The target is a nuclear transport factor 2 family protein from Pseudomonadota.

Target sequence: MYRRSLLAPLLLALAFTLSACGKADPQAQLEAAVQKLQDNLEAKDTSAVIDQLDAGFQAQDGLDRDWARKTMTLMFLRYASVKVIAVTRKSSIDPTAPQSGLTQAQVLVTGAQGLIPERAEPYSVKLEWRYVSDDWKLTRLSWD

Starting nanobody, numbered sequentially along the chain: EVQLVESGGGLVQAGGSLRLSCVASGIKISGYMIAWYRQPPGNERDWVATIFFNAIDYADSVKGRFTVSRDNAKNTLYLQMNSLEPEDTATYYCWDELNKIWGQGTLVTVSS

Here is the predicted structure of the unmutated complex.
Amino acid sequence: MYRRSLLAPLLLALAFTLSACGKADPQAQLEAAVQKLQDNLEAKDTSAVIDQLDAGFQAQDGLDRDWARKTMTLMFLRYASVKVIAVTRKSSIDPTAPQSGLTQAQVLVTGAQGLIPERAEPYSVKLEWRYVSDDWKLTRLSWD
Amino acid sequence: EVQLVESGGGLVQAGGSLRLSCVASGIKISGYMIAWYRQPPGNERDWVATIFFNAIDYADSVKGRFTVSRDNAKNTLYLQMNSLEPEDTATYYCWDELNKIWGQGTLVTVSS
């Protein structure tokens, strides 16, 4: 049993993993930003959601950060809880533009006081992200 | 500019059914909190139902009889009204909660 011969590969692997722990890869950071957005919506934390939006954030039809703030305020006042159910969710980074991320998802958004229709169809949601200063910011939102 | 246009009102006998439509322009209704209200003759507007994403809420007086649905491709909200009663006689309005916009209303009369 060569315990001494196995210690060098183990120590090298440990050192390699410690180096990797100091720098999260951009794909993992993007997936974490998407999860953080979902968690902030479910926590009804308007300021935290707005902090994830780029200053130039746009939704479809010319909607912007102000629309997002007002809509969340209205939603959070009406519902005791908010649930975001991701039936599917996939994020990717543009290999030719590594600061650009894309999330495509099928989601259901509901509140505790609202009834979900028996045949509710998920929303097709597209999120576009930009990587700036070690953080992913949401630049564009579109749905269905 | 945001506009909501209701249609489908008319005269119906008690126990009958009617489907109202609310066509929106200037917004994509799938992203907005839209409500149905009704105003009985000589009374204030009463809340009927609200739709927001996949959540729908109903007033107790219509629960089980009225159903809200949305056709996103047509940018249209529907109110299916079944088992109508004379007390359902009212002008029915769409309401955009965020933009504070009313539709023009559509009259529903339920006869005995």

Nothing here was measured: all structures and outcomes are computational predictions.

## Design 1: N54R and D57E

In the binder's CDR2, Asn54 pairs backbones with target Val109, and Asp57 hydrogen-bonds to target Tyr79. Is the variant with N54R and D57E better, worse or the same?

It is predicted to bind about the same, so neither change is kept. The binder shifts: Arg54 hydrogen-bonds to the backbone of target Glu121, Pro122 and Asp144, while Glu57 only grazes the target. Gains may offset losses.

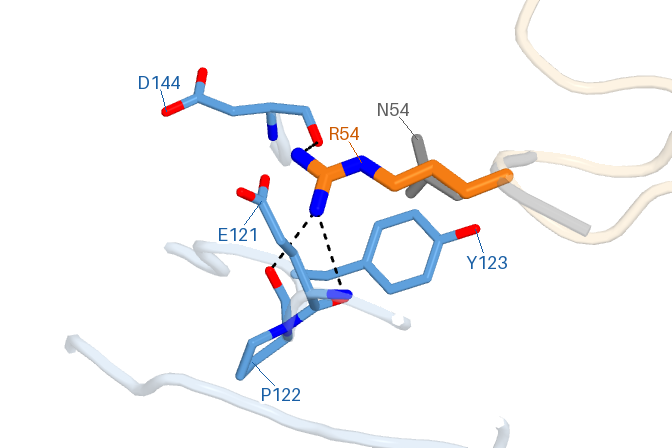
N54R near target Glu121, Pro122, Tyr123 and Asp144, with the old binder laid onto the new pose (old side chain gray, new orange, target blue). These views use one predicted model apiece and draw its polar contacts as dashes; the text follows the consensus of the predictions, so the two can differ.

## Design 2: G31L and F53N

Binder Gly31 in CDR1 brushes target Trp67 and Trp143, while Phe53 in CDR2 rests on target Val109 and Tyr123. Which way do G31L and F53N move affinity?

Predicted affinity falls sharply, and no reliable pose emerges. Crowding at 31 or lost hydrophobic contact at 53 could be responsible.

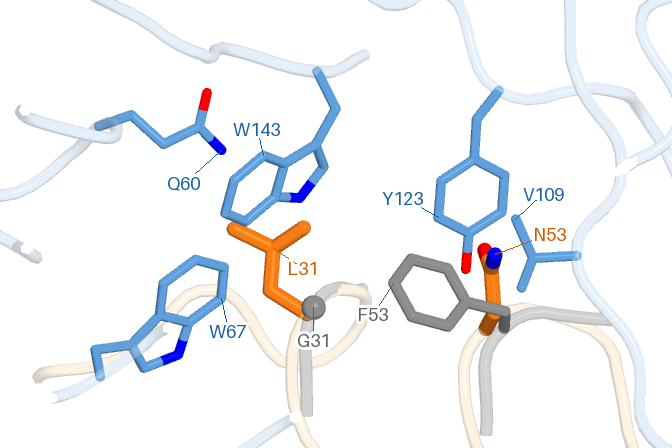
G31L and F53N laid onto the earlier pose, near target Trp67, Val109, Tyr123 and Trp143.

## Design 3: S30Y

Ser30 in CDR1 lies against target Tyr123 and hydrogen-bonds to Trp143. Does S30Y affect binding?

It seems to: predicted binding weakens greatly. The complex cannot be modelled with confidence, perhaps because tyrosine is too large for serine's niche.

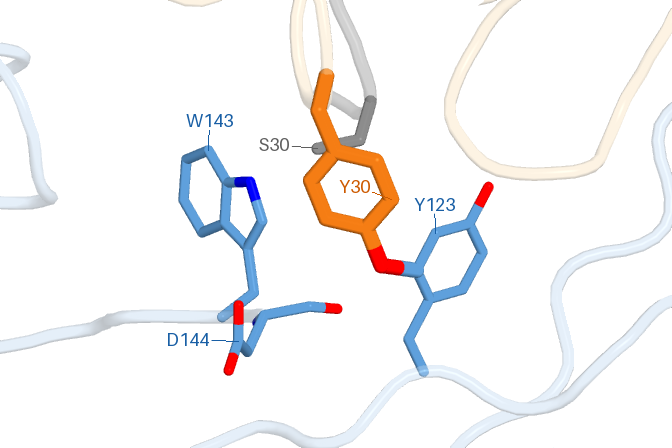
S30Y beside target Tyr123, Trp143 and Asp144.

## Design 4: L98F

Leu98 in CDR3 leans on Lys70 in a target helix. How does L98F compare with the best design so far, still the starting nanobody?

It is predicted to bind worse. Phe98 reaches target Trp67 as well as Lys70, so the contacts do not explain the drop.

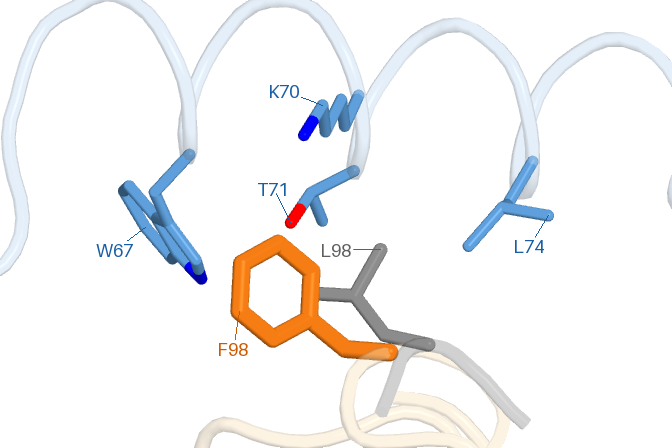
L98F beside target Trp67, Lys70, Thr71 and Leu74.

## Design 5: G31F

Binder Gly31 makes only faint contact with target Trp67 and Trp143. In which direction does G31F shift affinity?

Downward, in the prediction. Phe31 meets both tryptophans, Asp61 and Leu63, but the binder moves, losing hydrogen bonds from Ser30 to target Trp143 and from Asn54 to target Val109. The ring probably needs more room than it has.

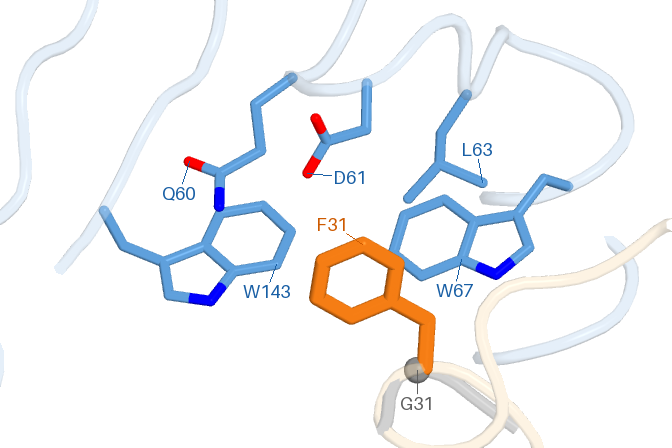
G31F near target Asp61, Leu63, Trp67 and Trp143, with the old binder laid onto the new pose.

## Design 6: K28N and L98Y

Lys28 in CDR1 skims target Gln60 and Asp61, and Leu98 rests on target Lys70. Do K28N and L98Y alter binding?

They seem to: predicted binding improves, and both are carried forward. Asn28 hydrogen-bonds to target Asp61. Tyr98 lies against target Trp67 and Lys70 and hydrogen-bonds to Asp66, which phenylalanine's side chain cannot do. Either change, or both, may account for the gain.

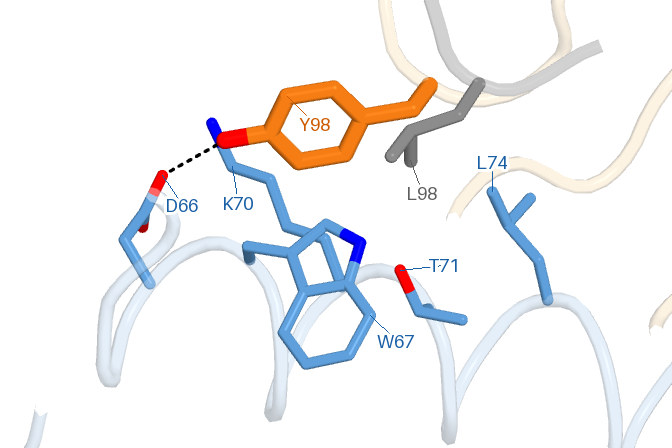
L98Y beside target Asp66, Trp67, Lys70 and Leu74.

## Design 7: G31A

In the best design so far, the backbone of Gly31 hydrogen-bonds to target Trp67. Is G31A better, worse or the same?

It is predicted to be better, and the change is kept. Ala31 retains that bond and nestles against Trp67 and Trp143, likely filling a small gap without displacing the binder. Tyr98 trades its bond to target Asp66 for a backbone bond to Lys70 and contact with Leu74.

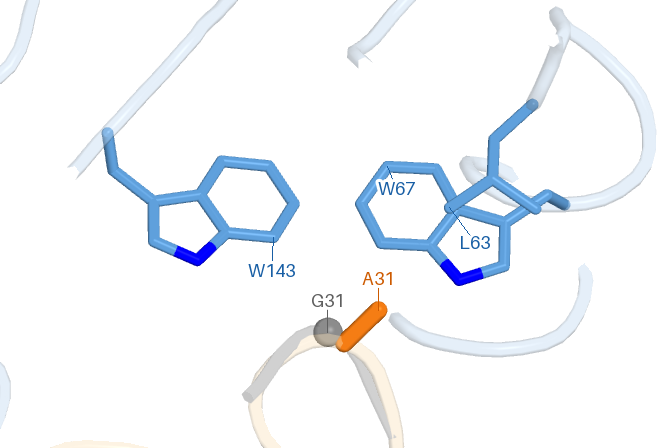
G31A beside target Leu63, Trp67 and Trp143.

## Design 8: N28R

Binder Asn28 hydrogen-bonds to Asp61 in a target loop. Where does N28R take affinity?

Steeply downward, according to the prediction. Arg28 forms a salt bridge with Asp61, so the contacts leave the loss unexplained. Pairing opposite charges does not guarantee a gain.

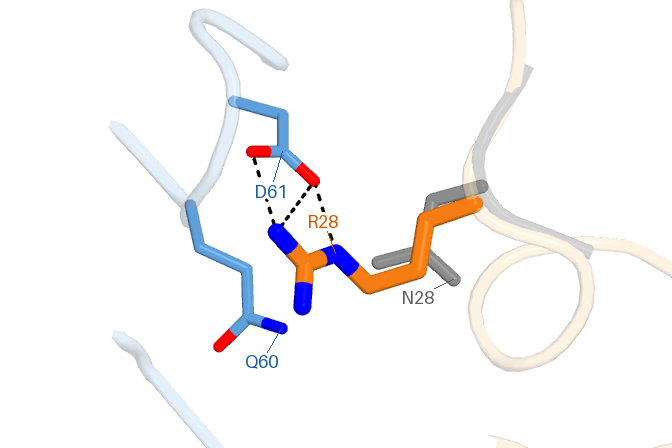
N28R beside target Gln60 and Asp61.

## Design 9: A31L and N54R

Binder Ala31 sits against target Trp67 and Trp143, while Asn54 pairs with the target strand at Val109. Do A31L and N54R make a difference?

They appear to: predicted binding is far weaker. The binder shifts, Arg54 lacks the strand pairing, and Ser30 loses its bond to target Trp143. Leu31 may crowd the site as phenylalanine seemed to, though neither change is tested alone.

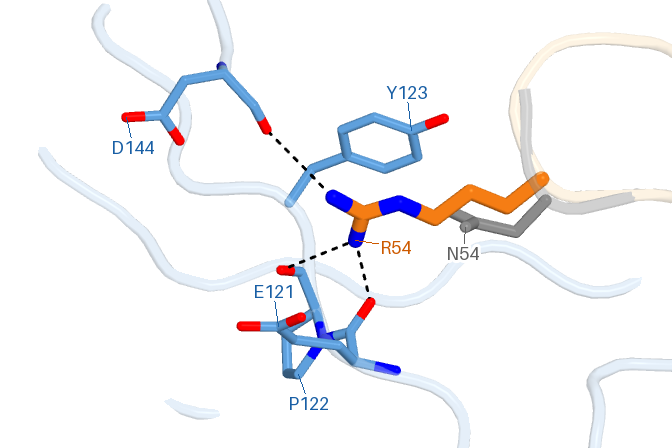
N54R near target Glu121, Pro122, Tyr123 and Asp144, with the old binder laid onto the new pose.

## Design 10: Y32F

Tyr32 in CDR1 rests against target Trp67. How does Y32F compare with the best design so far?

Predicted binding is about the same, so Tyr32 stays. Phe32 still meets Trp67 and also touches target Leu63, suggesting that the hydroxyl is dispensable.

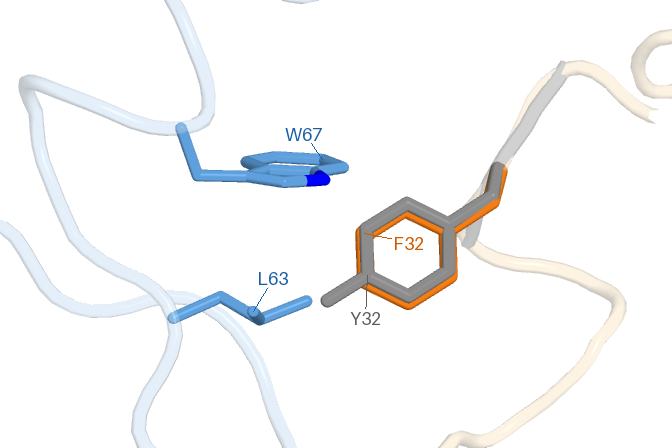
Y32F beside target Leu63 and Trp67.

## Design 11: Y32N

Which way does affinity move with Y32N, which replaces the binder ring lying on target Trp67 with an amide?

It is expected to drop a long way. Asn32 hardly reaches Trp67, and binder Phe53 loses touch with target Val109. The ring shared by tyrosine and phenylalanine probably helps seat the binder.

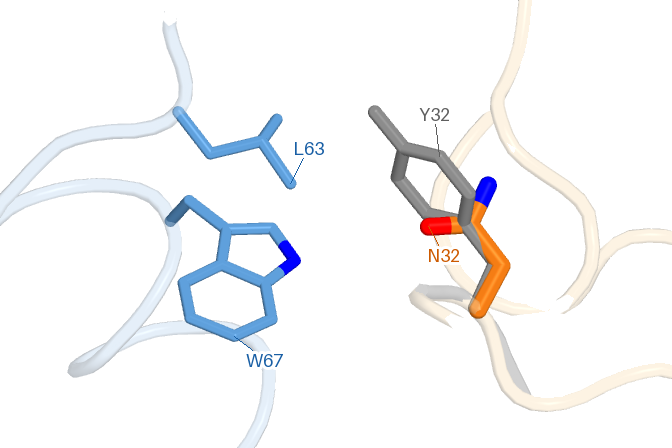
Y32N beside target Leu63 and Trp67.

## Design 12: F53R

Binder Phe53 now contacts target Val109, Tyr123 and Trp143. Does F53R affect binding?

It seems to: predicted binding is much weaker, with no trustworthy pose. A charged side chain is likely a poor match for this hydrophobic patch.

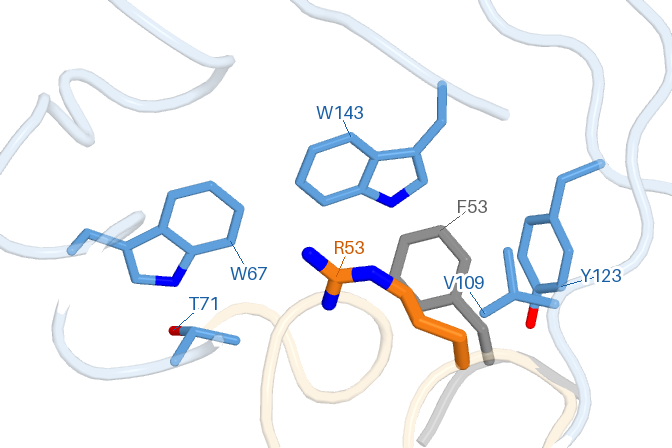
F53R laid onto the earlier pose, near target Trp67, Val109, Tyr123 and Trp143.

## Design 13: Y98I

Binder Tyr98 spans target Trp67, Lys70 and Leu74. Is Y98I better, worse or the same?

It is predicted to be far worse. Ile98 touches Lys70, Thr71 and Leu74 but misses Trp67, and binder Ser30, Phe53 and Asn54 also lose contacts. Tyrosine's reach may matter, although the phenylalanine result suggests that a ring alone is not enough.

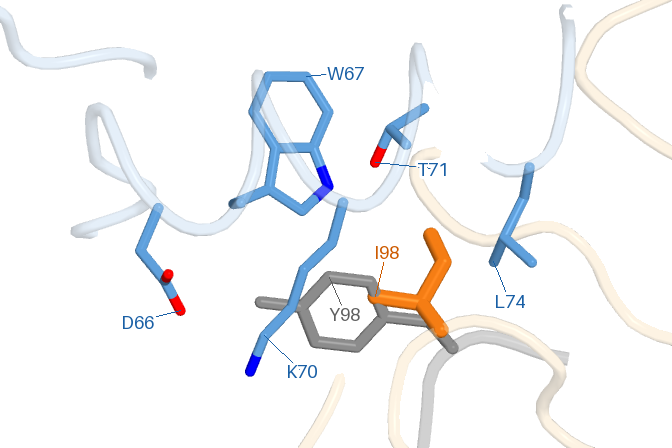
Y98I beside target Trp67, Lys70, Thr71 and Leu74.

## Design 14: T50I and I51V

In CDR2, Thr50 leans on target Arg78, and Ile51 just brushes Tyr79. In which direction do T50I and I51V shift affinity?

Neither: predicted affinity is about level, and the changes are not kept. Ile50 contacts both Arg78 and Tyr79, while Val51 remains marginal. This part of the interface seems to tolerate modest substitutions.

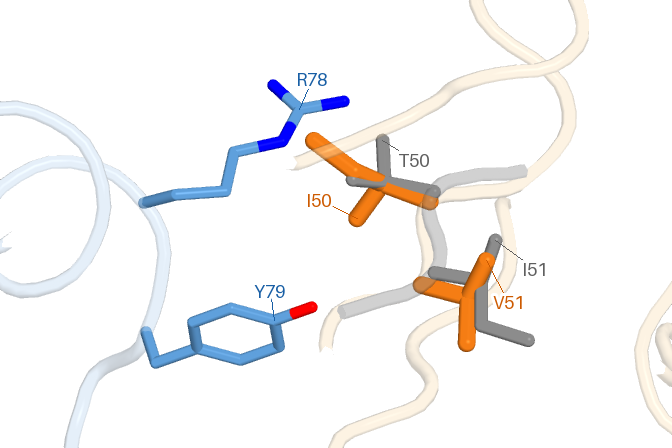
T50I and I51V beside target Arg78 and Tyr79.

## Design 15: F53Y

Binder Phe53 sits among target Val109, Tyr123 and Trp143. Does adding a hydroxyl, F53Y, change binding?

It appears to: predicted binding weakens greatly. Tyr53 keeps Val109 and Tyr123 but loses Trp143, and neighboring Asn54 no longer pairs backbones with Val109. The patch may have no room for a polar tip.

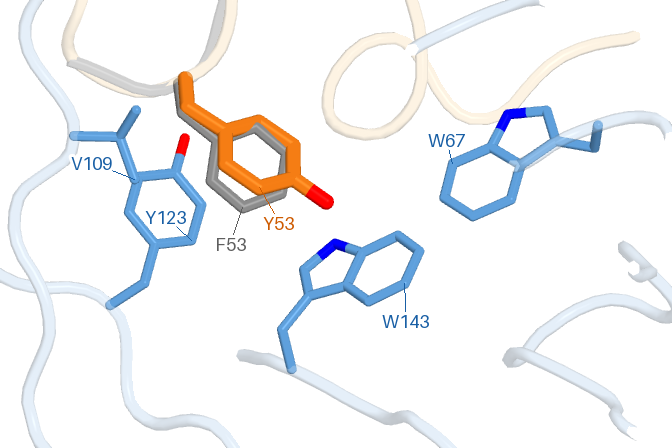
F53Y beside target Trp67, Val109, Tyr123 and Trp143.

## Design 16: F52I

Phe52 in CDR2 lies on Thr71 and Met75 of a target helix. How does I52, from the change F52I, compare with the best design so far?

It is predicted to bind better, and the change is kept. Ile52 contacts target Met75 and Tyr79. Binder Phe53 gives up Trp143 for Thr71, and Ser30 gains a backbone hydrogen bond to target Tyr123. The smaller side chain may let its neighbors settle more closely.

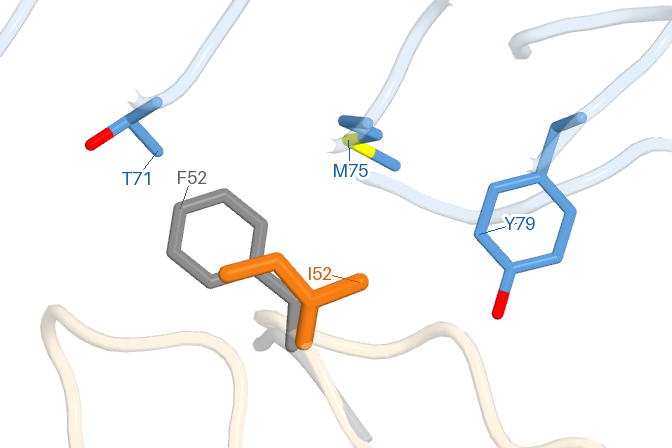
F52I beside target Thr71, Met75 and Tyr79.

## What the predictions favor

The best design overall carries K28N, G31A, F52I and L98Y. It has a confidently modelled interface and is predicted to bind far better than the start.

Final sequence: EVQLVESGGGLVQAGGSLRLSCVASGINISAYMIAWYRQPPGNERDWVATIIFNAIDYADSVKGRFTVSRDNAKNTLYLQMNSLEPEDTATYYCWDEYNKIWGQGTLVTVSS

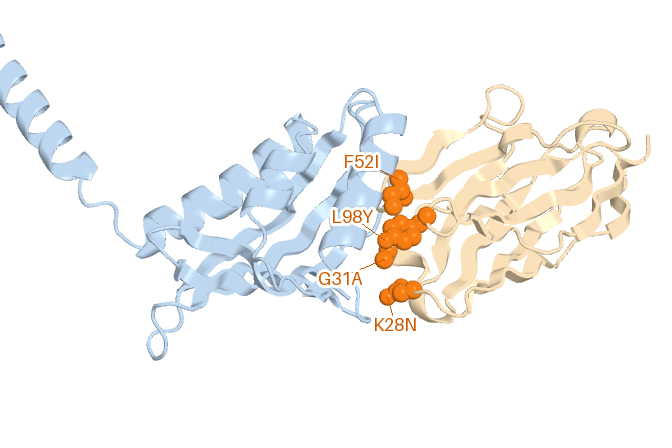
The final complex, with the target pale blue, the binder pale orange and the changed side chains as orange spheres.

In CDR1, the predictions favor small residues near target Trp143: serine at binder position 30 and alanine at 31. Position 32 needs an aromatic ring against target Trp67, and position 28 does better with asparagine than arginine beside target Asp61.

In CDR2, they favor isoleucine at 52 against target Met75 and Tyr79, and phenylalanine at 53 on Val109 and Tyr123. Binder Asn54 pairs with the target strand, while Met33, Thr50 and Asp57 meet target Arg78. In CDR3, tyrosine is the preferred residue at 98, across target Trp67, Lys70 and Leu74.

The predictions argue against bulk at 30 or 31, polar or charged groups at 53, and removing the ring at 32 or 98. Extra contacts alone do not make a design better, especially when they disturb those already in place.